Student: What is the target?

Tutor: A thioredoxin-like fold domain-containing protein from Micrococcales, possibly just one domain of it.

Student: Here is its sequence: MRTPATSPSARITVLSAPACHFCEDADAAIEAIGQDFAIEVEHLAIESPEGARLVAEHRPAMTPLVLVDGEFFSAGRLPRRKMIRMLSRRASDAETLALMNGVHRGQ

And here is the starting binder, a nanobody: QVQLVESGGGLVQAEGSLRLSCLVSGDDVFFGAMGWYRQAPGKQREFVARIIGIRNTKYADSVRGRFTISKDNSKKTLYLQMGSLQPEDTAVYYCRLLVDGEYWGQGTQVTVSS

Modelled complex:
């Protein structure tokens, strides 16, 4: 029985519209990022009930609307550099916290 | 402009050791995910090791316990310390950086003779 991987370093929500070039670009970028970083990705359609709620809350000027852990990250073209820098910092911070607490996971 | 330059490859006898280096040039790019891949003649390129930050490492099963990835942020250099080398480790080794896109070095040849 395999134990699931450690907790993701981020939960990413991508709110998309049909025929959205920036949405396709964001999807490709997030796929590449997921090869190196532990992320959990949720895709929502702008016309879904939750999508409509998020539009009302964040009022994005463009799609895709991207949230990280439920907080606004970007709207429109995904700032790949900004996302990778944030994820790199989180991965480093998580290691530091684990070391300070003396936690040894996976035996 | 981002450039990755590998060095440290060469010919070594089985059970020997080598240390590969990857010098990264370019403004503000050393924060990305970095790694080593290799390609043996007639095979597809395969993952060897990856590092995020200073300590978040991952290794291919075939090299775990024998290879160590590390980096020195002040020298902008990624390392791969390879120990207990076997002929099956013979390949061209490539450095990879993910920062806003994917960047690759030219590769350095490692040859392990029996």
């Amino acid at each position: 029985m395999r134990t699931p991987a450690t907790s993701p370093s981020a939960r990413i929500t991508v709110l998309s519209a049909p025929a959205c070039h920036f949405c396709e670009d964001a999807d490709a970028a997030i796929e590449a990022i997921g090869q190196d970083f532990a992320i959990e990705v949720e895709h929502l359609a702008i016309e879904s009930p939750e999508g409509a709620r998020l539009v009302a809350e964040h009022r994005p000027a463009m799609t895709p609307l991207v949230l990280v852990d439920g907080e606004f990250f970007s709207a429109g073209r995904l700032p790949r550099r900004k996302m990778i820098r944030m994820l790199s910092r989180r991965a480093s911070d998580a290691e530091t916290l684990a070391l300070m607490n003396g936690v040894h996971r996976g035996q | 402009q981002v450039q990755l330059v590998e060095s440290g490859g060469g010919l070594v006898q089985a059970e020997g050791s080598l240390r590969l280096s990857c010098l990264v040039s370019g403004d503000d790019v050393f924060f990305g995910a970095m790694g080593w891949y290799r390609q043996a003649p007639g095979k597809q390129r395969e993952f060897v090791a990856r590092i995020i930050g200073i300590r978040n490492t991952k290794y291919a099963d075939s090299v775990r316990g024998r290879f160590t990835i590390s980096k020195d942020n002040s020298k902008k250099t990624l390392y791969l310390q390879m120990g207990s080398l076997q002929p099956e480790d013979t390949a061209v080794y490539y450095c990879r950086l993910l920062v806003d896109g994917e960047y690759w070095g030219q590769g350095t040849q490692v040859t392990v003779s029996s």

Where is the site?

Tutor: On a mostly helical surface, around target residues 32 to 37 and 80 to 99. Numbering is sequential along each chain, not by an antibody scheme. All structures and outcomes here are computed predictions, not assay measurements.

Student: What do the substitutions Asp28Gly and Asp100Leu do?

Tutor: The pair is predicted to bind far more weakly, with no reliable pose. Both binder aspartates form salt bridges to target Arg81, and Asp28 also reaches target Arg85. Neutral replacements cannot pair with those charges.

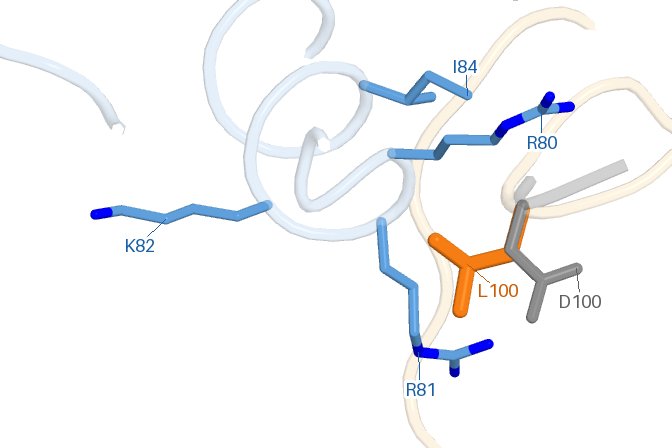
Asp100Leu overlaid on the earlier pose near target Arg80 and Arg81, with the old side chain gray, the new orange and target residues blue. Dashes in these pictures mark polar contacts in a single prediction; a bond that most other predictions lack is treated as absent in the text.

Student: And Gly32Glu with Gly53Ser?

Tutor: They come out far behind in the prediction, and the pose is uncertain. Binder Gly32 grazes target Ile84 and Ser88, and binder Gly53 grazes target Ser92. Either spot may lack room for a side chain.

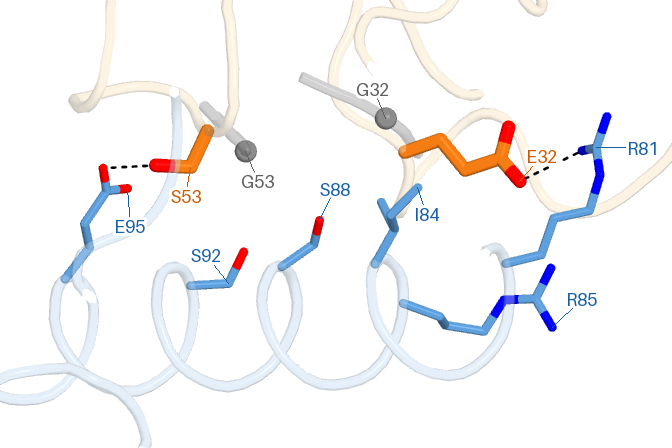
Gly32Glu and Gly53Ser near target Ile84, Ser88 and Ser92.

Student: Phe31Ile with Arg96Pro?

Tutor: Predicted binding is much weaker, with no dependable placement. The binder gives up an aromatic ring lying against target Arg81, Ile84 and Arg85, plus a salt bridge to target Asp36. Either loss could matter.

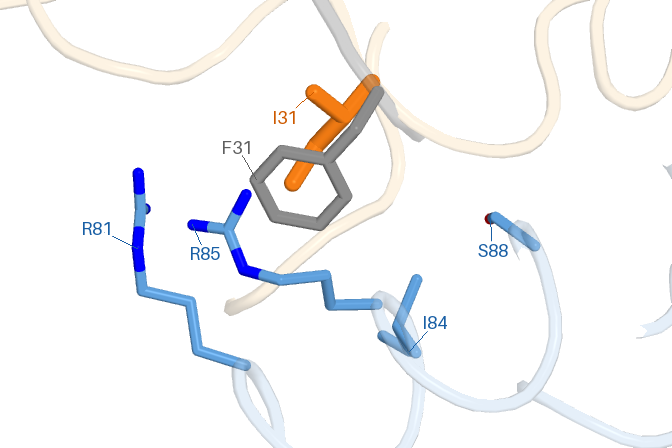
Phe31Ile overlaid on the earlier pose beside target Arg81, Ile84 and Arg85.

Student: What about Arg96Phe alone?

Tutor: It falls far behind in the prediction, without a convincing pose. Phenylalanine cannot replace the binder's salt bridge to target Asp36, suggesting that the positive charge matters.

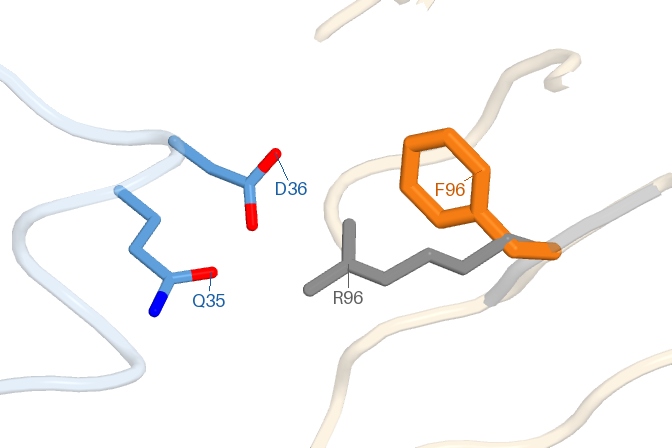
Arg96Phe overlaid on the earlier pose near target Gln35 and Asp36.

Student: How does Leu98Ile fare?

Tutor: It is predicted to bind far more weakly, and no clear pose emerges. The binder's CDR3 leucine rests on target Ile33 and Ile84. Isoleucine is equally hydrophobic but branches nearer the backbone, which may spoil the fit.

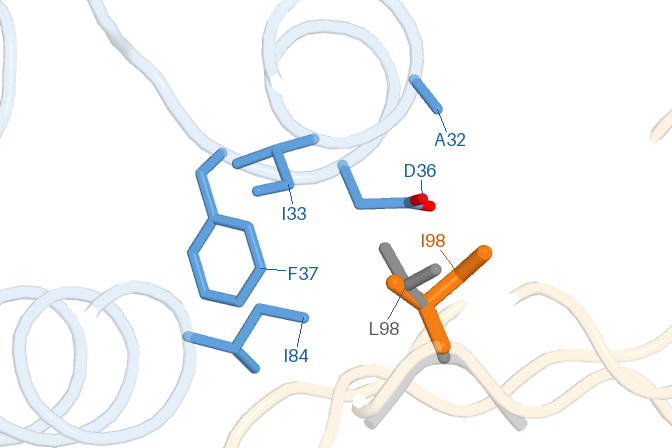
Leu98Ile beside target Ile33 and Ile84.

Student: Gly32Leu together with Ile52Leu?

Tutor: The prediction puts them far behind, with placement in doubt. Binder Ile52 in CDR2 nestles against target Phe37, Ser88 and Ala91. Reshaping it, or crowding the target helix at binder position 32, could be responsible.

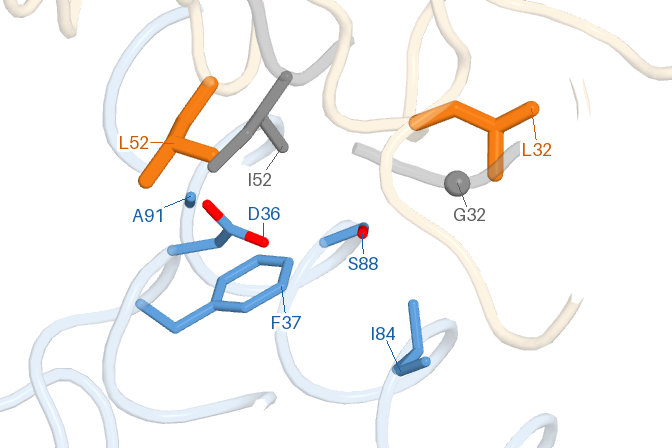
Ile52Leu and Gly32Leu near target Phe37, Ile84, Ser88 and Ala91.

Student: Asp28Glu and Phe31Arg?

Tutor: This variant is predicted to bind much more weakly and lacks a trustworthy pose. Glutamate keeps the charge but lengthens the reach, while arginine replaces the binder's ring with a positive charge beside target Arg81 and Arg85. Repulsion is plausible, though neither substitution is isolated.

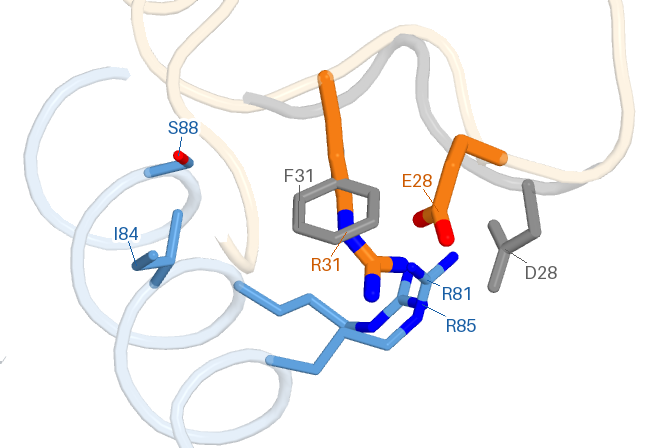
Phe31Arg and Asp28Glu overlaid on the earlier pose near target Arg81 and Arg85.

Student: What happens with Ala33Arg?

Tutor: It comes out far behind in the prediction, with no settled pose. The binder's small CDR1 alanine sits against target Asp36 and Phe37. Arginine could in principle pair with the aspartate, but probably does not fit.

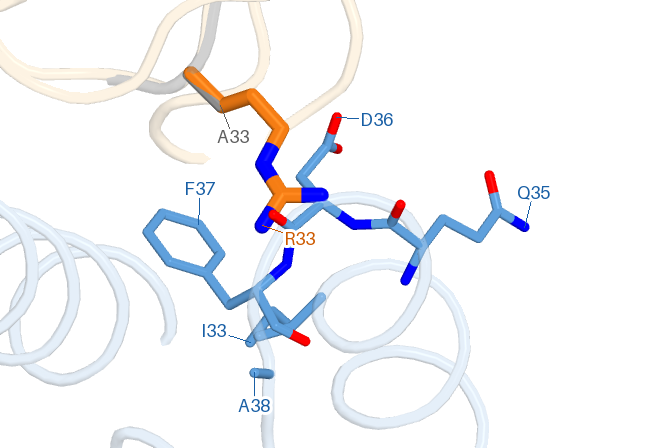
Ala33Arg overlaid on the earlier pose beside target Asp36 and Phe37.

Student: And Val99Asn?

Tutor: Much weaker binding is predicted, and the pose is unreliable. Binder Val99 only brushes target Arg80, Arg81 and Ile84, so contacts explain little. A hydrophobic, branched residue may support CDR3's shape.

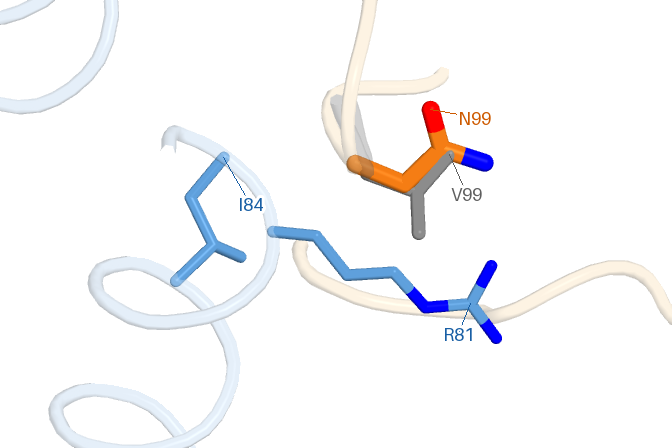
Val99Asn near target Arg81 and Ile84.

Student: Asp27Glu?

Tutor: It comes out about level in the prediction, so the starting sequence remains the working design. The binder's faint contact with target Arg81 disappears, while binder Asn56 gains a hydrogen bond to the backbone of target Ala91.

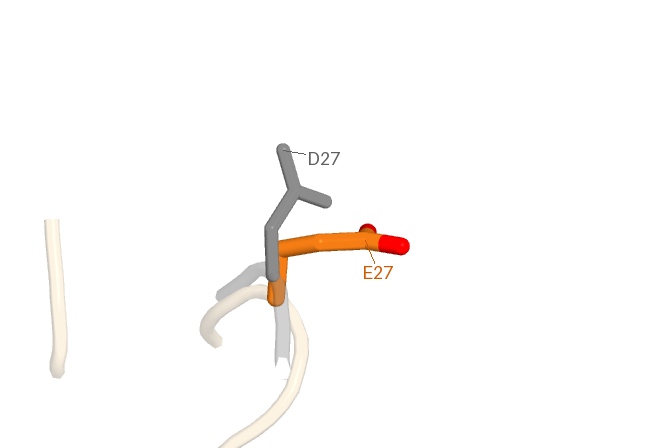
Asp27Glu, with no target residue close enough to draw.

Student: What does Gly101Glu do?

Tutor: It is predicted to bind more tightly and joins the working design. Neither residue at this CDR3 position steadily touches the target. Binder Asn56 gains the same hydrogen bond as in the previous trial, which brought no advantage there, so contacts leave the gain unexplained.

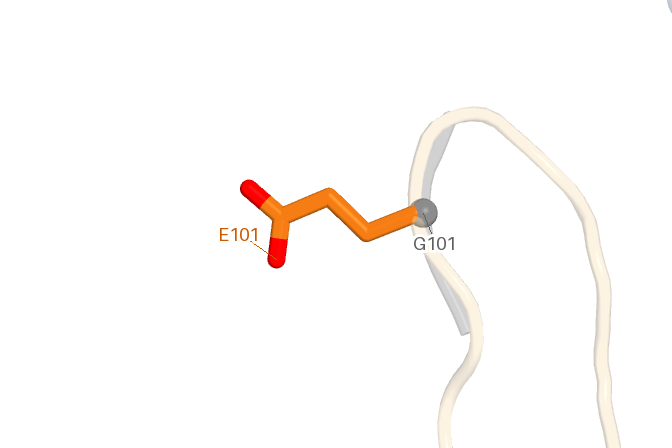
Gly101Glu, with no target residue close enough to draw.

Student: On that background, Asn56Asp?

Tutor: It comes out behind in the prediction and is dropped. The binder trades its hydrogen bond to target Ala91 for a backbone one with target Glu95, and binder Ile52 loses touch with Ala91. Aspartate lacks asparagine's donor group and puts negative charge near Glu95, both likely costs.

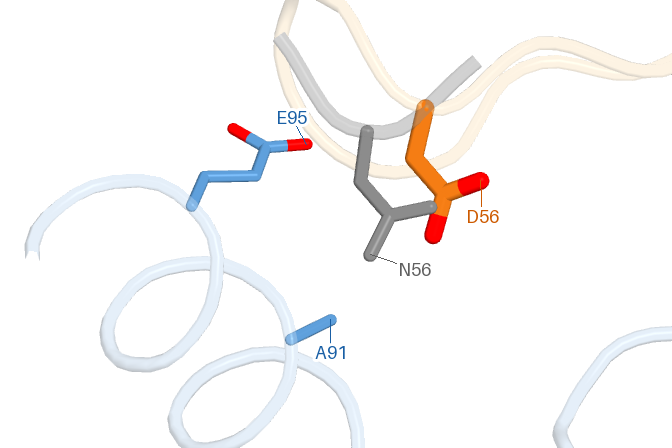
Asn56Asp beside target Ala91 and Glu95.

Student: Arg55Asn with Leu98Met?

Tutor: Together they are predicted to bind more tightly, and both enter the working design. Binder Asn55 keeps arginine's contact with target Glu95, loses target Leu99 and hydrogen-bonds to target Thr96. Flexible, unbranched binder Met98 retains target Ile33 and Ile84 and adds Ala32 and Asp36. Binder Ile54 also gains a backbone hydrogen bond to target Ser92, and binder Asn56 settles against Ala91. The credit cannot be divided.

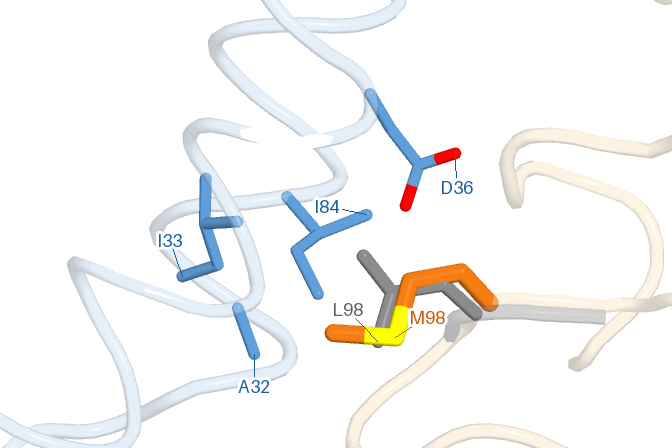
Leu98Met among target Ala32, Ile33, Asp36 and Ile84.

Student: Ala33Leu and Asp100Glu?

Tutor: They land far behind the working design in the prediction, with no credible pose. Leucine may crowd target Asp36 and Phe37, and the longer glutamate may misalign the salt bridge to target Arg81.

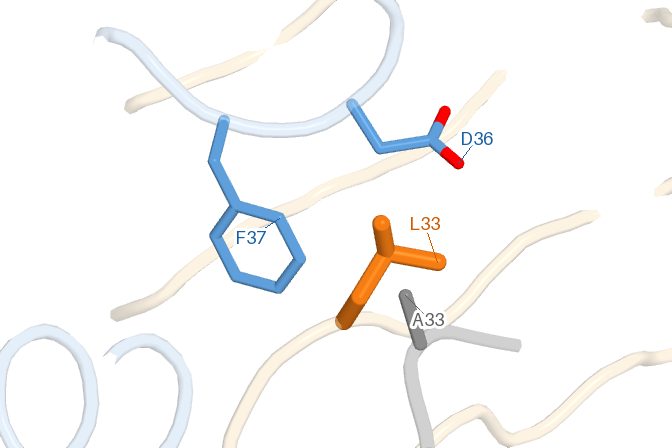
Ala33Leu beside target Asp36 and Phe37.

Student: Gly53Thr with Met98Trp?

Tutor: The pair is predicted to bind far more weakly. Binder Thr53 reaches target Ala91 and hydrogen-bonds to Glu95, while binder Trp98 loses target Asp36, which binder Arg50 now pairs with. In CDR1, Phe31 and Gly32 make new contacts with target Ser88, but Asp28 and Phe31 lose backbone hydrogen bonds, and Ala33 leaves target Phe37. The added bulk seems to shift the interface.

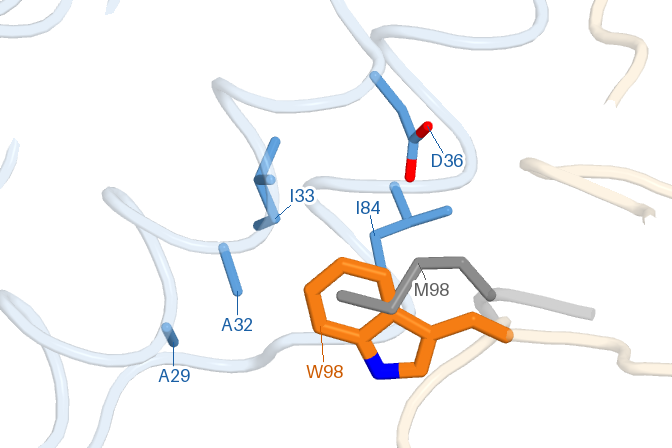
Met98Trp near target Ala32, Ile33, Asp36 and Ile84.

Student: Ile52Leu with Val99Ile?

Tutor: These come out ahead in the prediction and are kept. Binder Leu52 holds target Phe37 and Ala91 but loses Ser88, binder Ile99 skims the same residues as valine, and binder Asp28 loses its backbone hydrogen bond to target Arg81. The contacts do not explain the gain. Leucine's acceptance here does point to Gly32Leu as the likelier problem in their joint trial.

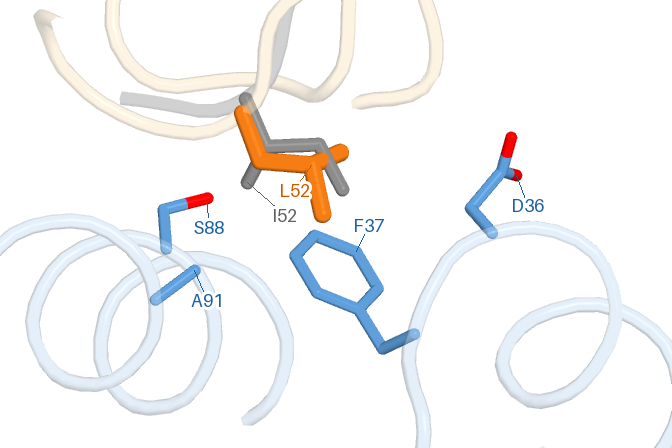
Ile52Leu near target Phe37, Ser88 and Ala91.

Student: Which design is best overall?

Tutor: That one, carrying Ile52Leu, Arg55Asn, Leu98Met, Val99Ile and Gly101Glu. It is predicted to bind far more tightly than the start, with a confidently modelled interface.

Its sequence is: QVQLVESGGGLVQAEGSLRLSCLVSGDDVFFGAMGWYRQAPGKQREFVARILGINNTKYADSVRGRFTISKDNSKKTLYLQMGSLQPEDTAVYYCRLMIDEEYWGQGTQVTVSS

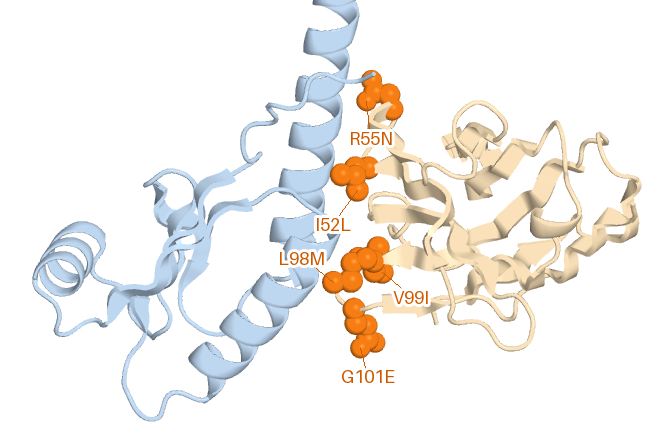
The final complex, target pale blue and binder pale orange, with side chains that differ from the start as orange spheres.

Student: So what does this target want from a binder?

Tutor: The predictions favor matched charges around closely fitted hydrophobic residues. Binder Asp28 and Asp100 face target Arg85 and Arg81, and binder Arg96 pairs with target Asp36. Binder Phe31 and Met98 cover target Ile84, while small Ala33 and aliphatic Leu52 meet target Phe37. Neutral, polar Asn55 and Asn56 in the binder supply hydrogen bonds to target Thr96 and Ala91.

They also favor a branched hydrophobic residue at binder position 99 and glutamate at 101. They disfavor negative charge at binder position 56, loss of Arg96, a large residue at 33, and isoleucine at 98. Enlarging binder Gly32 or Gly53, or placing tryptophan at 98, also looks unfavorable, though that evidence comes only from paired substitutions.